Target, an SRPBCC family protein from Pseudomonadota: MLLEVCHTLPLAVSVPLSRDTVWQRLWERVTFPQRWIDGVTACDVLWHAPKEAALTRRIAFGDRTFEERVTWQTGEWLRFVTQATPEYPGSLLTITLVERDAMRWSLTFSYRRFVRDGDATLPDGSDLSAWLAAAYRSADEAYVVALARALQAEQERR

Starting design, a minibinder of 79 residues: MDKIKRYLRQLIRFFPHRLRYLFEYAKHLLNKGDYDKLIRLLTVLIEYLESRDAKRRDERTKEIIKELKEIIKIVKEEI

Folding the sequences together gives this model.
Amino acid sequence: MLLEVCHTLPLAVSVPLSRDTVWQRLWERVTFPQRWIDGVTACDVLWHAPKEAALTRRIAFGDRTFEERVTWQTGEWLRFVTQATPEYPGSLLTITLVERDAMRWSLTFSYRRFVRDGDATLPDGSDLSAWLAAAYRSADEAYVVALARALQAEQERR
Amino acid sequence: MDKIKRYLRQLIRFFPHRLRYLFEYAKHLLNKGDYDKLIRLLTVLIEYLESRDAKRRDERTKEIIKELKEIIKIVKEEI
């Protein structure tokens, strides 16, 4: 079964921002995810091919590590592919930077992953995938709030 | 509520990558005071894990189920 989740969240800022400024802070999610993703304790870039807009990273959540291939289009989107393991079939996250104008930025989060059929249906008739979608949105809302606050503060210091 | 936050933090470290989001969401619900939704989510997690434990006979899963049930008990007592 394929789970697909997509949501768009506004960056709540009250200052004009350039695309480069927003992209620079978004890029930190790739190289310094410990700052931006709750629970991440370490990140190692295993190889980097900038001409191909690709890198591989190993991220740690406590005792567990995951390898991800990251690809991007500078100023436009980031894509994270988590490698499949025997216990985890892998997943895809795309974060797209959307500009309405210099004051109105948003991020679109698109998740795709496989969920085993036995994992999808719960006794109360609800769907584990629905709970996962809510959890993804909650985490991304916290991230976007933190990102917007950092961008606001940085621009005000200039 | 600090005891519940500690339990949730410990459980995140032992779960598969995909389920860690559900424990982070549980922490969020606790911080918001949305205790009804928190109890529902924890009950859902118990039922999911009980289905897996029947298939795998995993002692770690049994211990996690026990801890989730204790969290629900504590939350109900605080209401």

The site combines a helical face of the target, carrying W131, L132, A135 and Y136, with the nearby aromatic residues F61, F66 and Y88. Charged target residues, including D38, D63, R64, R113 and D119, lie around it. The binder sets its second and third helices against the helical face, while the end of its first helix and the following loop approach F61 and R64. All structures and outcomes here are a model's predictions, and none is an experimental measurement. Each trial is compared with the parent sequence, the best design up to that point.

Trial 1 makes E24H and H28R in helix 2, and the pair is predicted to strengthen binding. The binder's E24 holds a negative charge close to target D38, whereas histidine keeps the packing and forms a hydrogen bond there. H28 only grazes target S138, but the longer arginine lies against both S138 and A139. Relief of repulsion and added reach could each contribute. Both changes enter the parent sequence.

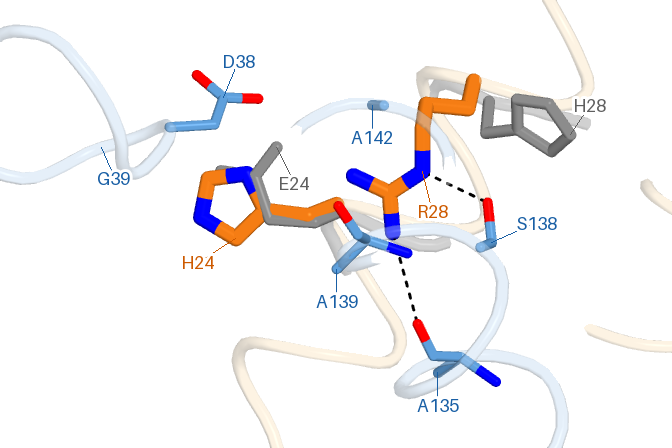
E24H and H28R near target D38, S138 and A139, with old side chains in gray, new ones in orange and target residues in blue. Throughout, dashed lines are the polar contacts of just the one model drawn; only those that persist from model to model count as bonds in the text.

Trial 2 combines H17F and L22E, and predicted affinity falls sharply. In the parent sequence, H17 rests on target F66 and L22 on target W131 and L132. The variant has no reliable modelled pose. Burying a carboxylate against hydrophobic side chains is a likely cost, although the larger ring at 17 may also fit poorly. Neither change is kept.

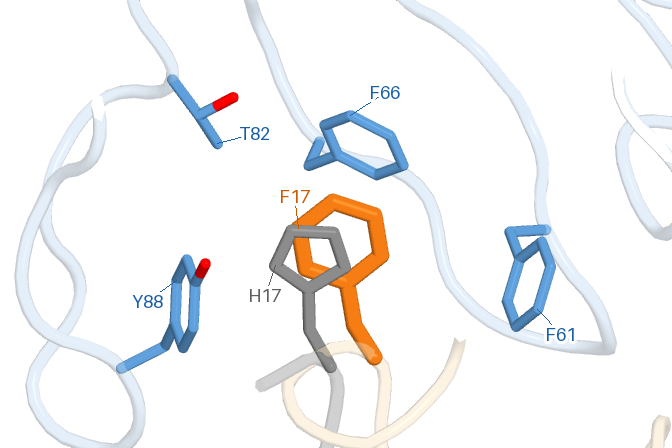
H17F with target F61, F66 and Y88.

With F14M, F15Y and R20M, trial 3 leaves predicted binding about the same. Binder positions 14 and 15 remain at the fringe of target R64. Methionine at 20 preserves the packing on target F61 and extends it to F66, while the binder's R18 stops packing on target Y88 and R113. A long nonpolar chain may be able to stand in for the stem of arginine. The parent sequence is unchanged.

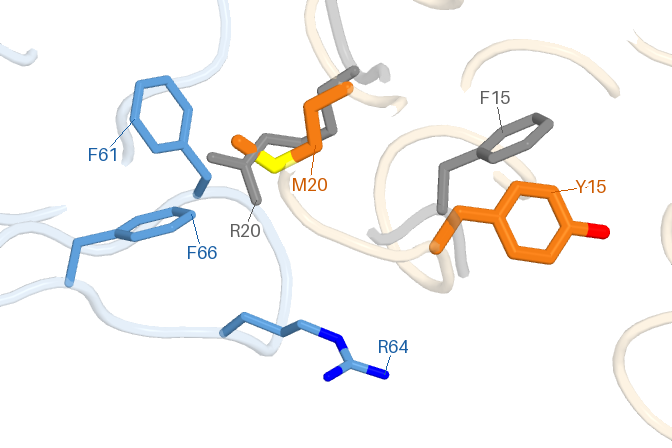
R20M and F15Y beside target F61, R64 and F66.

Trial 4 introduces R18D alone and is expected to give a stronger binder. At the start of helix 2, R18 sits near the positive charges of target R113 and R116. Aspartate forms a salt bridge with R113 and packs on target Y88 and V115, and the binder's R20 gains a salt bridge with target D63. Turning repulsion into attraction plausibly explains the gain, and aspartate also suits the first turn of a helix. D18 is carried forward.

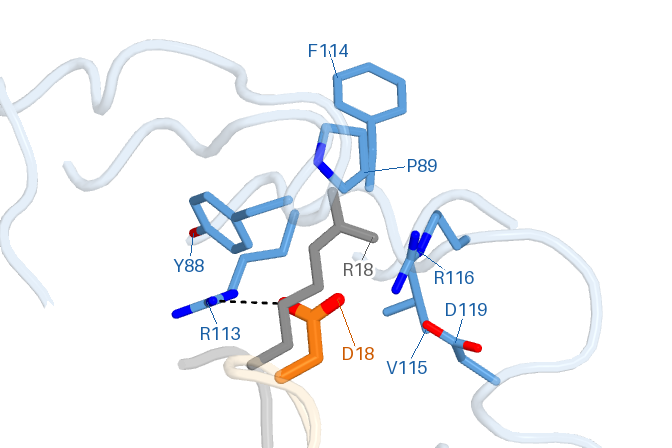
R18D among target Y88, R113, V115 and R116.

In trial 5, R13L, R20D and Y21W together are predicted to weaken binding. Binder R13 and R20 both give up salt bridges with target D63, although D20 pairs with target R64 instead. The tryptophan at 21 retains target Y136 and reaches A139, while binder D18 leaves target Y88. The new contacts apparently fail to offset the losses, but no single change can be blamed. The set is discarded.

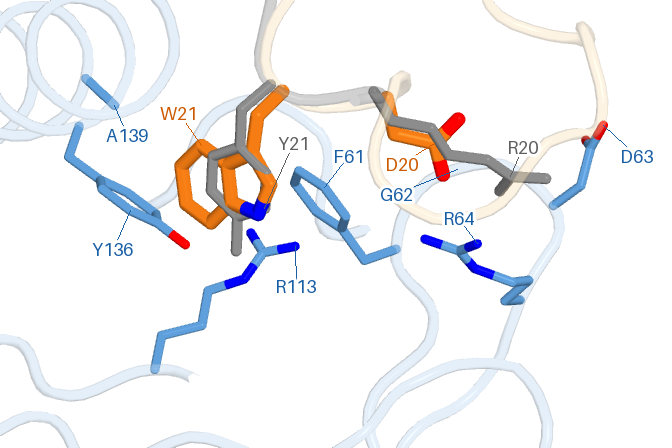
Y21W and R20D with target F61, D63, R64, Y136 and A139.

Trial 6, carrying F15V, L41K and S51G, scores far below the parent sequence. The model can no longer place the binder with confidence. L41 in helix 3 ordinarily lies on target W131, and lysine would bring a charge into that nonpolar contact. Glycine at 51 removes the side chain that meets target P123 and may loosen the helix, while valine reshapes the loop at 15. None is retained.

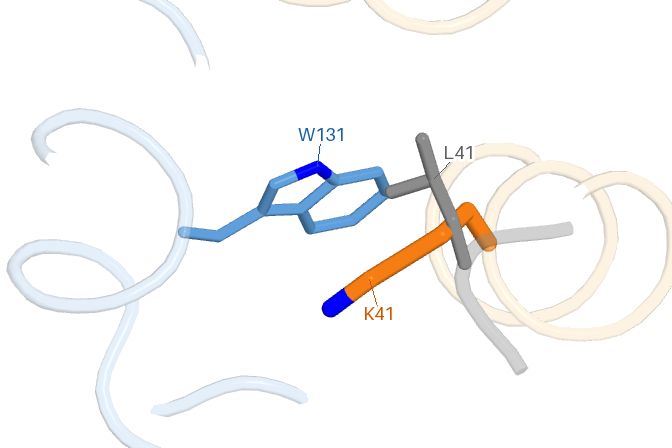
L41K next to target W131.

R20P and Y25F, in trial 7, are predicted to destabilize the complex greatly. Phenylalanine at 25 keeps the tyrosine's packing on target W131, A134, A135 and S138. Proline at 20 loses the salt bridge with target D63 and most of the contact with F61. The binder shifts, and its R28 loses a hydrogen bond to the backbone of target A135. Proline, which can distort a helix, is the likelier cause, though it is not tested alone. Both are dropped.

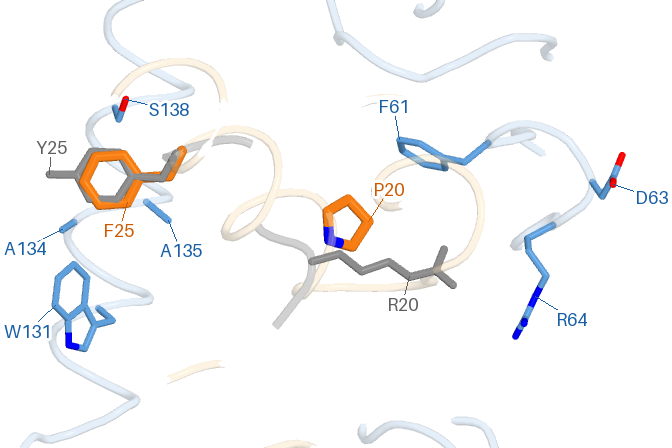
R20P and Y25F with target F61, D63, W131 and A135.

Trial 8 brings together R13L, Y21T and Y48M, and predicted affinity rises. The binder settles in a shifted position, with L13 packing on target F61 in place of the arginine's salt bridge to D63. The small T21 touches target L132 as well as Y136. M48 keeps target L128 but gives up the tyrosine's contacts with D119. Binder F14 also gains a backbone hydrogen bond to target R64, and D18 reaches target L132. Smaller side chains may allow a closer fit, but since R13L also appears in trial 5, the combination seems to matter. All three join the parent sequence.

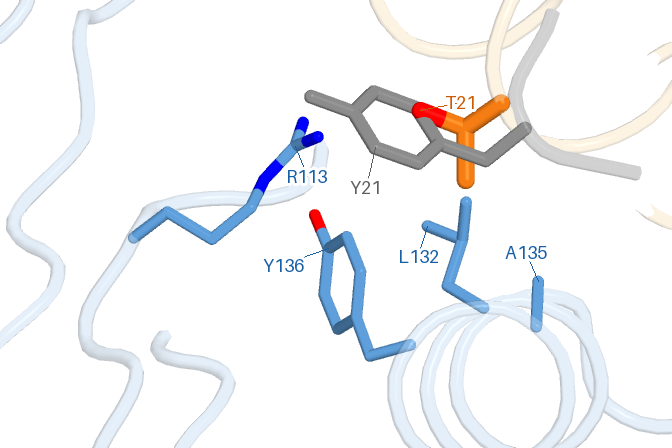
Y21T beside target L132, A135 and Y136.

The changes in trial 9, F14Y and S51K, are predicted to stabilize the complex. Position 14 makes the same backbone hydrogen bond to target R64 with either ring. S51 has no lasting contact in the current pose, whereas lysine reaches from helix 3 to form a salt bridge with target D119 and a hydrogen bond to the backbone of G118. These contacts point to lysine as the main contributor, without proving it. Both changes are kept.

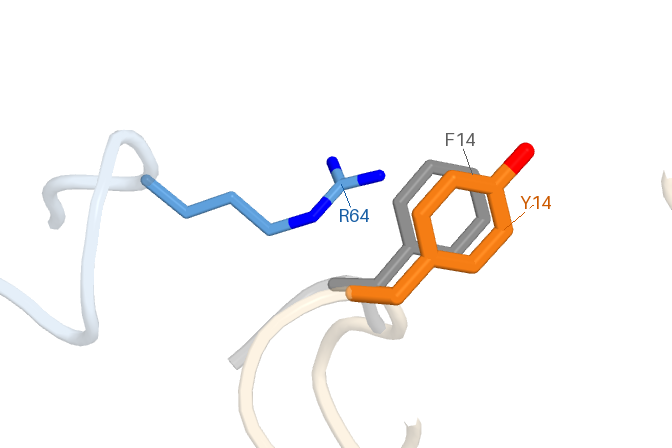
F14Y near target R64.

Trial 10 alters helix 3 with R40Q, L41Q and E47D and is expected to be a much weaker binder. No dependable pose emerges. In the parent sequence, R40 and L41 both cover target W131, and glutamines probably make a poorer, more polar surface for its ring. Aspartate at 47 shortens a side chain that lies on target P123 and D124, without removing the negative charge near D124. The parent sequence stands.

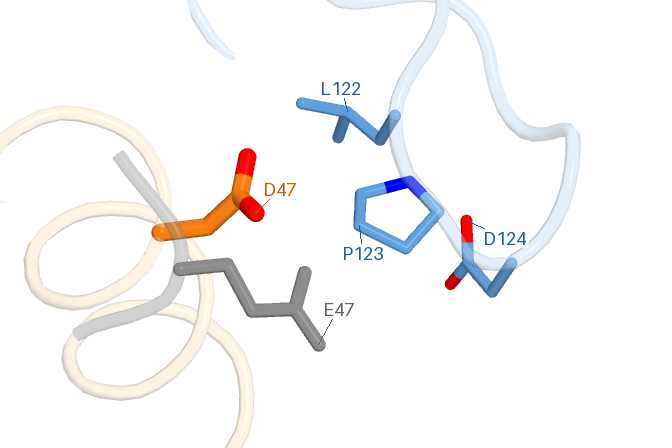
E47D with target L122, P123 and D124.

Trial 11 tests F15I alone, which is predicted to weaken binding. The loop residue F15 hardly contacts the target, and isoleucine actually adds a backbone hydrogen bond to target R64. However, binder P16 comes away from R64, and D18 trades its salt bridge with target R113 for a backbone hydrogen bond and moves from L132 to Y88. The aromatic ring may therefore act indirectly, holding the loop in a shape that positions its neighbors. F15 stays.

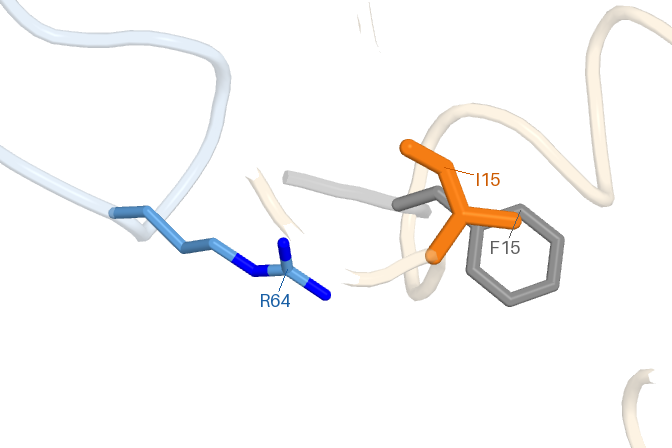
F15I near target R64.

Pairing F15I with D53Y, trial 12 scores below the parent sequence. Binder position 53 has no persistent target contact with either residue. P16 again leaves target R64 and D18 loses its salt bridge with target R113, and here the backbone hydrogen bond from Y14 to R64 also disappears. The resemblance to trial 11 suggests that F15I is enough to explain the result. Neither change is adopted.

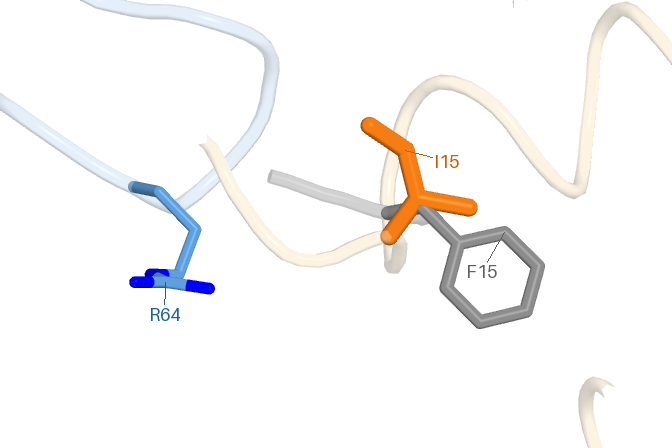
F15I and target R64, in the variant that also carries D53Y.

In trial 13, F15I is joined by R57P, and predicted affinity falls. Position 57 lies in a binder loop and stays clear of the target. I15 makes a backbone hydrogen bond to target R64, but the P16 contact is lost. Binder D18 switches its salt bridge from target R113 to R116, close to the like charge of D119. The proline evidently does not make up for the isoleucine, and both are set aside.

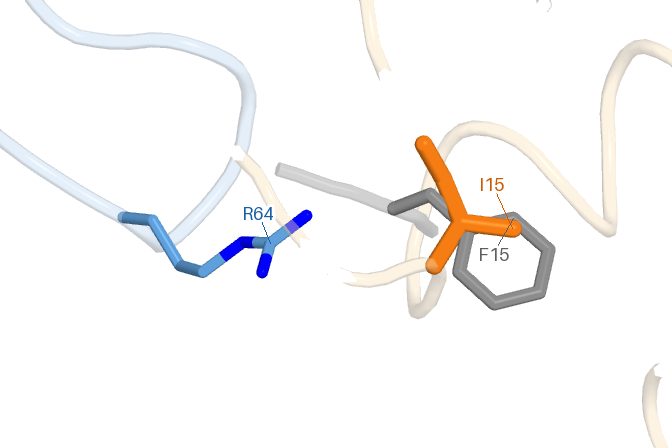
F15I and target R64, in the variant that also carries R57P.

The single change in trial 14, L41A, is predicted to weaken binding severely. Alanine still touches target W131, but offers only a methyl group where leucine supplies a branched hydrophobic surface. Farther away, binder P16 loses target R64, and D18 loses R113 as a salt bridge partner along with its packing on L132. Leucine probably both covers the tryptophan and supports the seating of the whole binder, which would also fit trials 6 and 10. L41 is retained.

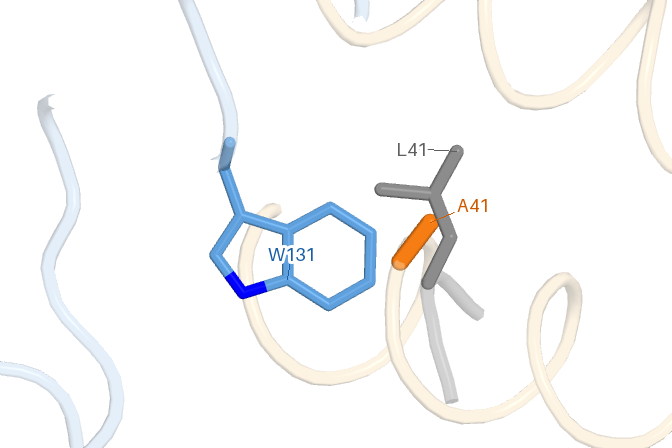
L41A against target W131.

Trial 15 combines R40S and K51E and is expected to be a weaker binder. Serine remains in contact with target W131, though with much less surface than arginine. Glutamate at 51 loses the lysine's bonds to target G118 and D119, as would be expected of an acid facing an acid. This agrees with the reading of trial 9, but the cost may be shared. Neither change is carried forward.

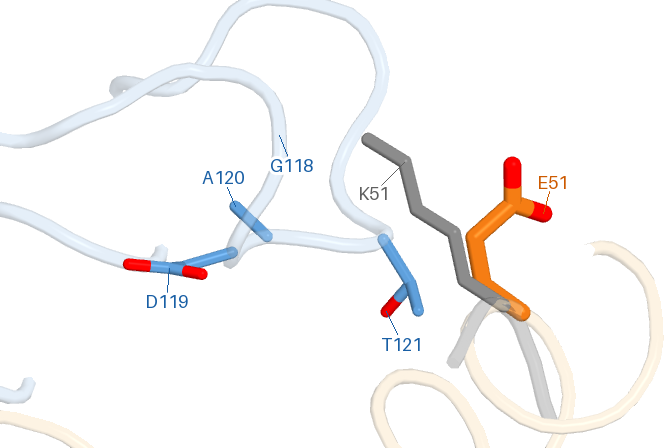
K51E near target G118 and D119.

With K37E and L41F in trial 16, predicted affinity falls steeply. Both original residues pack on target W131, and the variant yields no trustworthy pose. Phenylalanine is hydrophobic but may be too bulky for the space that leucine fills, while glutamate shortens the side chain at 37 and reverses its charge. Their effects cannot be separated, and both are rejected.

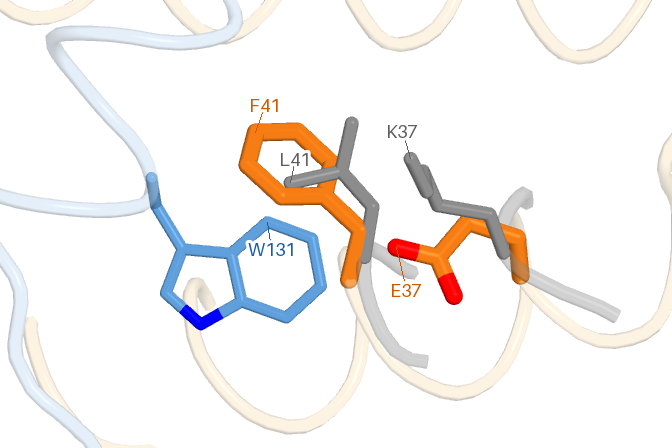
L41F and K37E around target W131.

Trial 17 makes I4V, R20A and R52K, which are predicted to destabilize the complex. Binder positions 4 and 52 have no stable contact with the target before or after. Alanine at 20 no longer reaches target F61, and binder H24 loses its hydrogen bond to the backbone of target D38. Given the tolerance of methionine in trial 3, length at position 20 may matter more than charge. The changes are not kept.

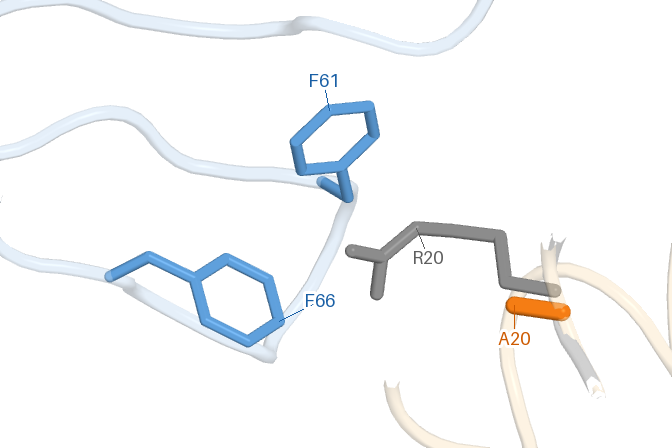
R20A with target F61 and F66.

The best design is that of trial 9, carrying R13L, F14Y, R18D, Y21T, E24H, H28R, Y48M and S51K. It scores far above the starting design, and its interface is modelled with confidence.

Final sequence: MDKIKRYLRQLILYFPHDLRTLFHYAKRLLNKGDYDKLIRLLTVLIEMLEKRDAKRRDERTKEIIKELKEIIKIVKEEI

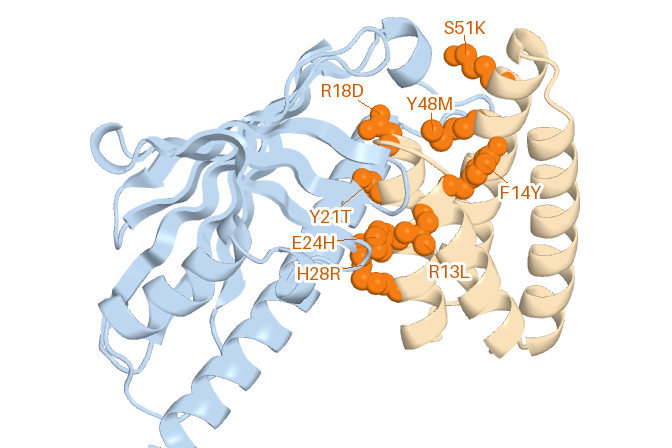
The final complex, with the target in pale blue, the binder in pale orange and side chains that differ from the start as orange spheres.

The predictions favor a binder that encloses target W131 with L22, Y25, K37, R40, L41 and V44. Leucine at 41 is the best-supported requirement, since alanine alone is very costly and every set with a charged, polar or aromatic replacement fares badly. Beside this core, the favored design sets a small threonine at 21 against target L132 and Y136, methionine at 48 against L128, and leucine at 13 and a long side chain at 20 against F61. An aromatic residue at 15 appears to support the loop.

At the rim, the predictions favor an acid at binder position 18 for target R113, histidine at 24 by D38, arginine at 28 along S138 and A139, and lysine at 51 for D119. Of these, only D18 is tested in isolation. They argue against a β-branched residue at 15 and, less certainly because other changes accompany them, against acids at 22 or 51, proline or short side chains at 20, and shorter side chains at 37 or 40 around target W131.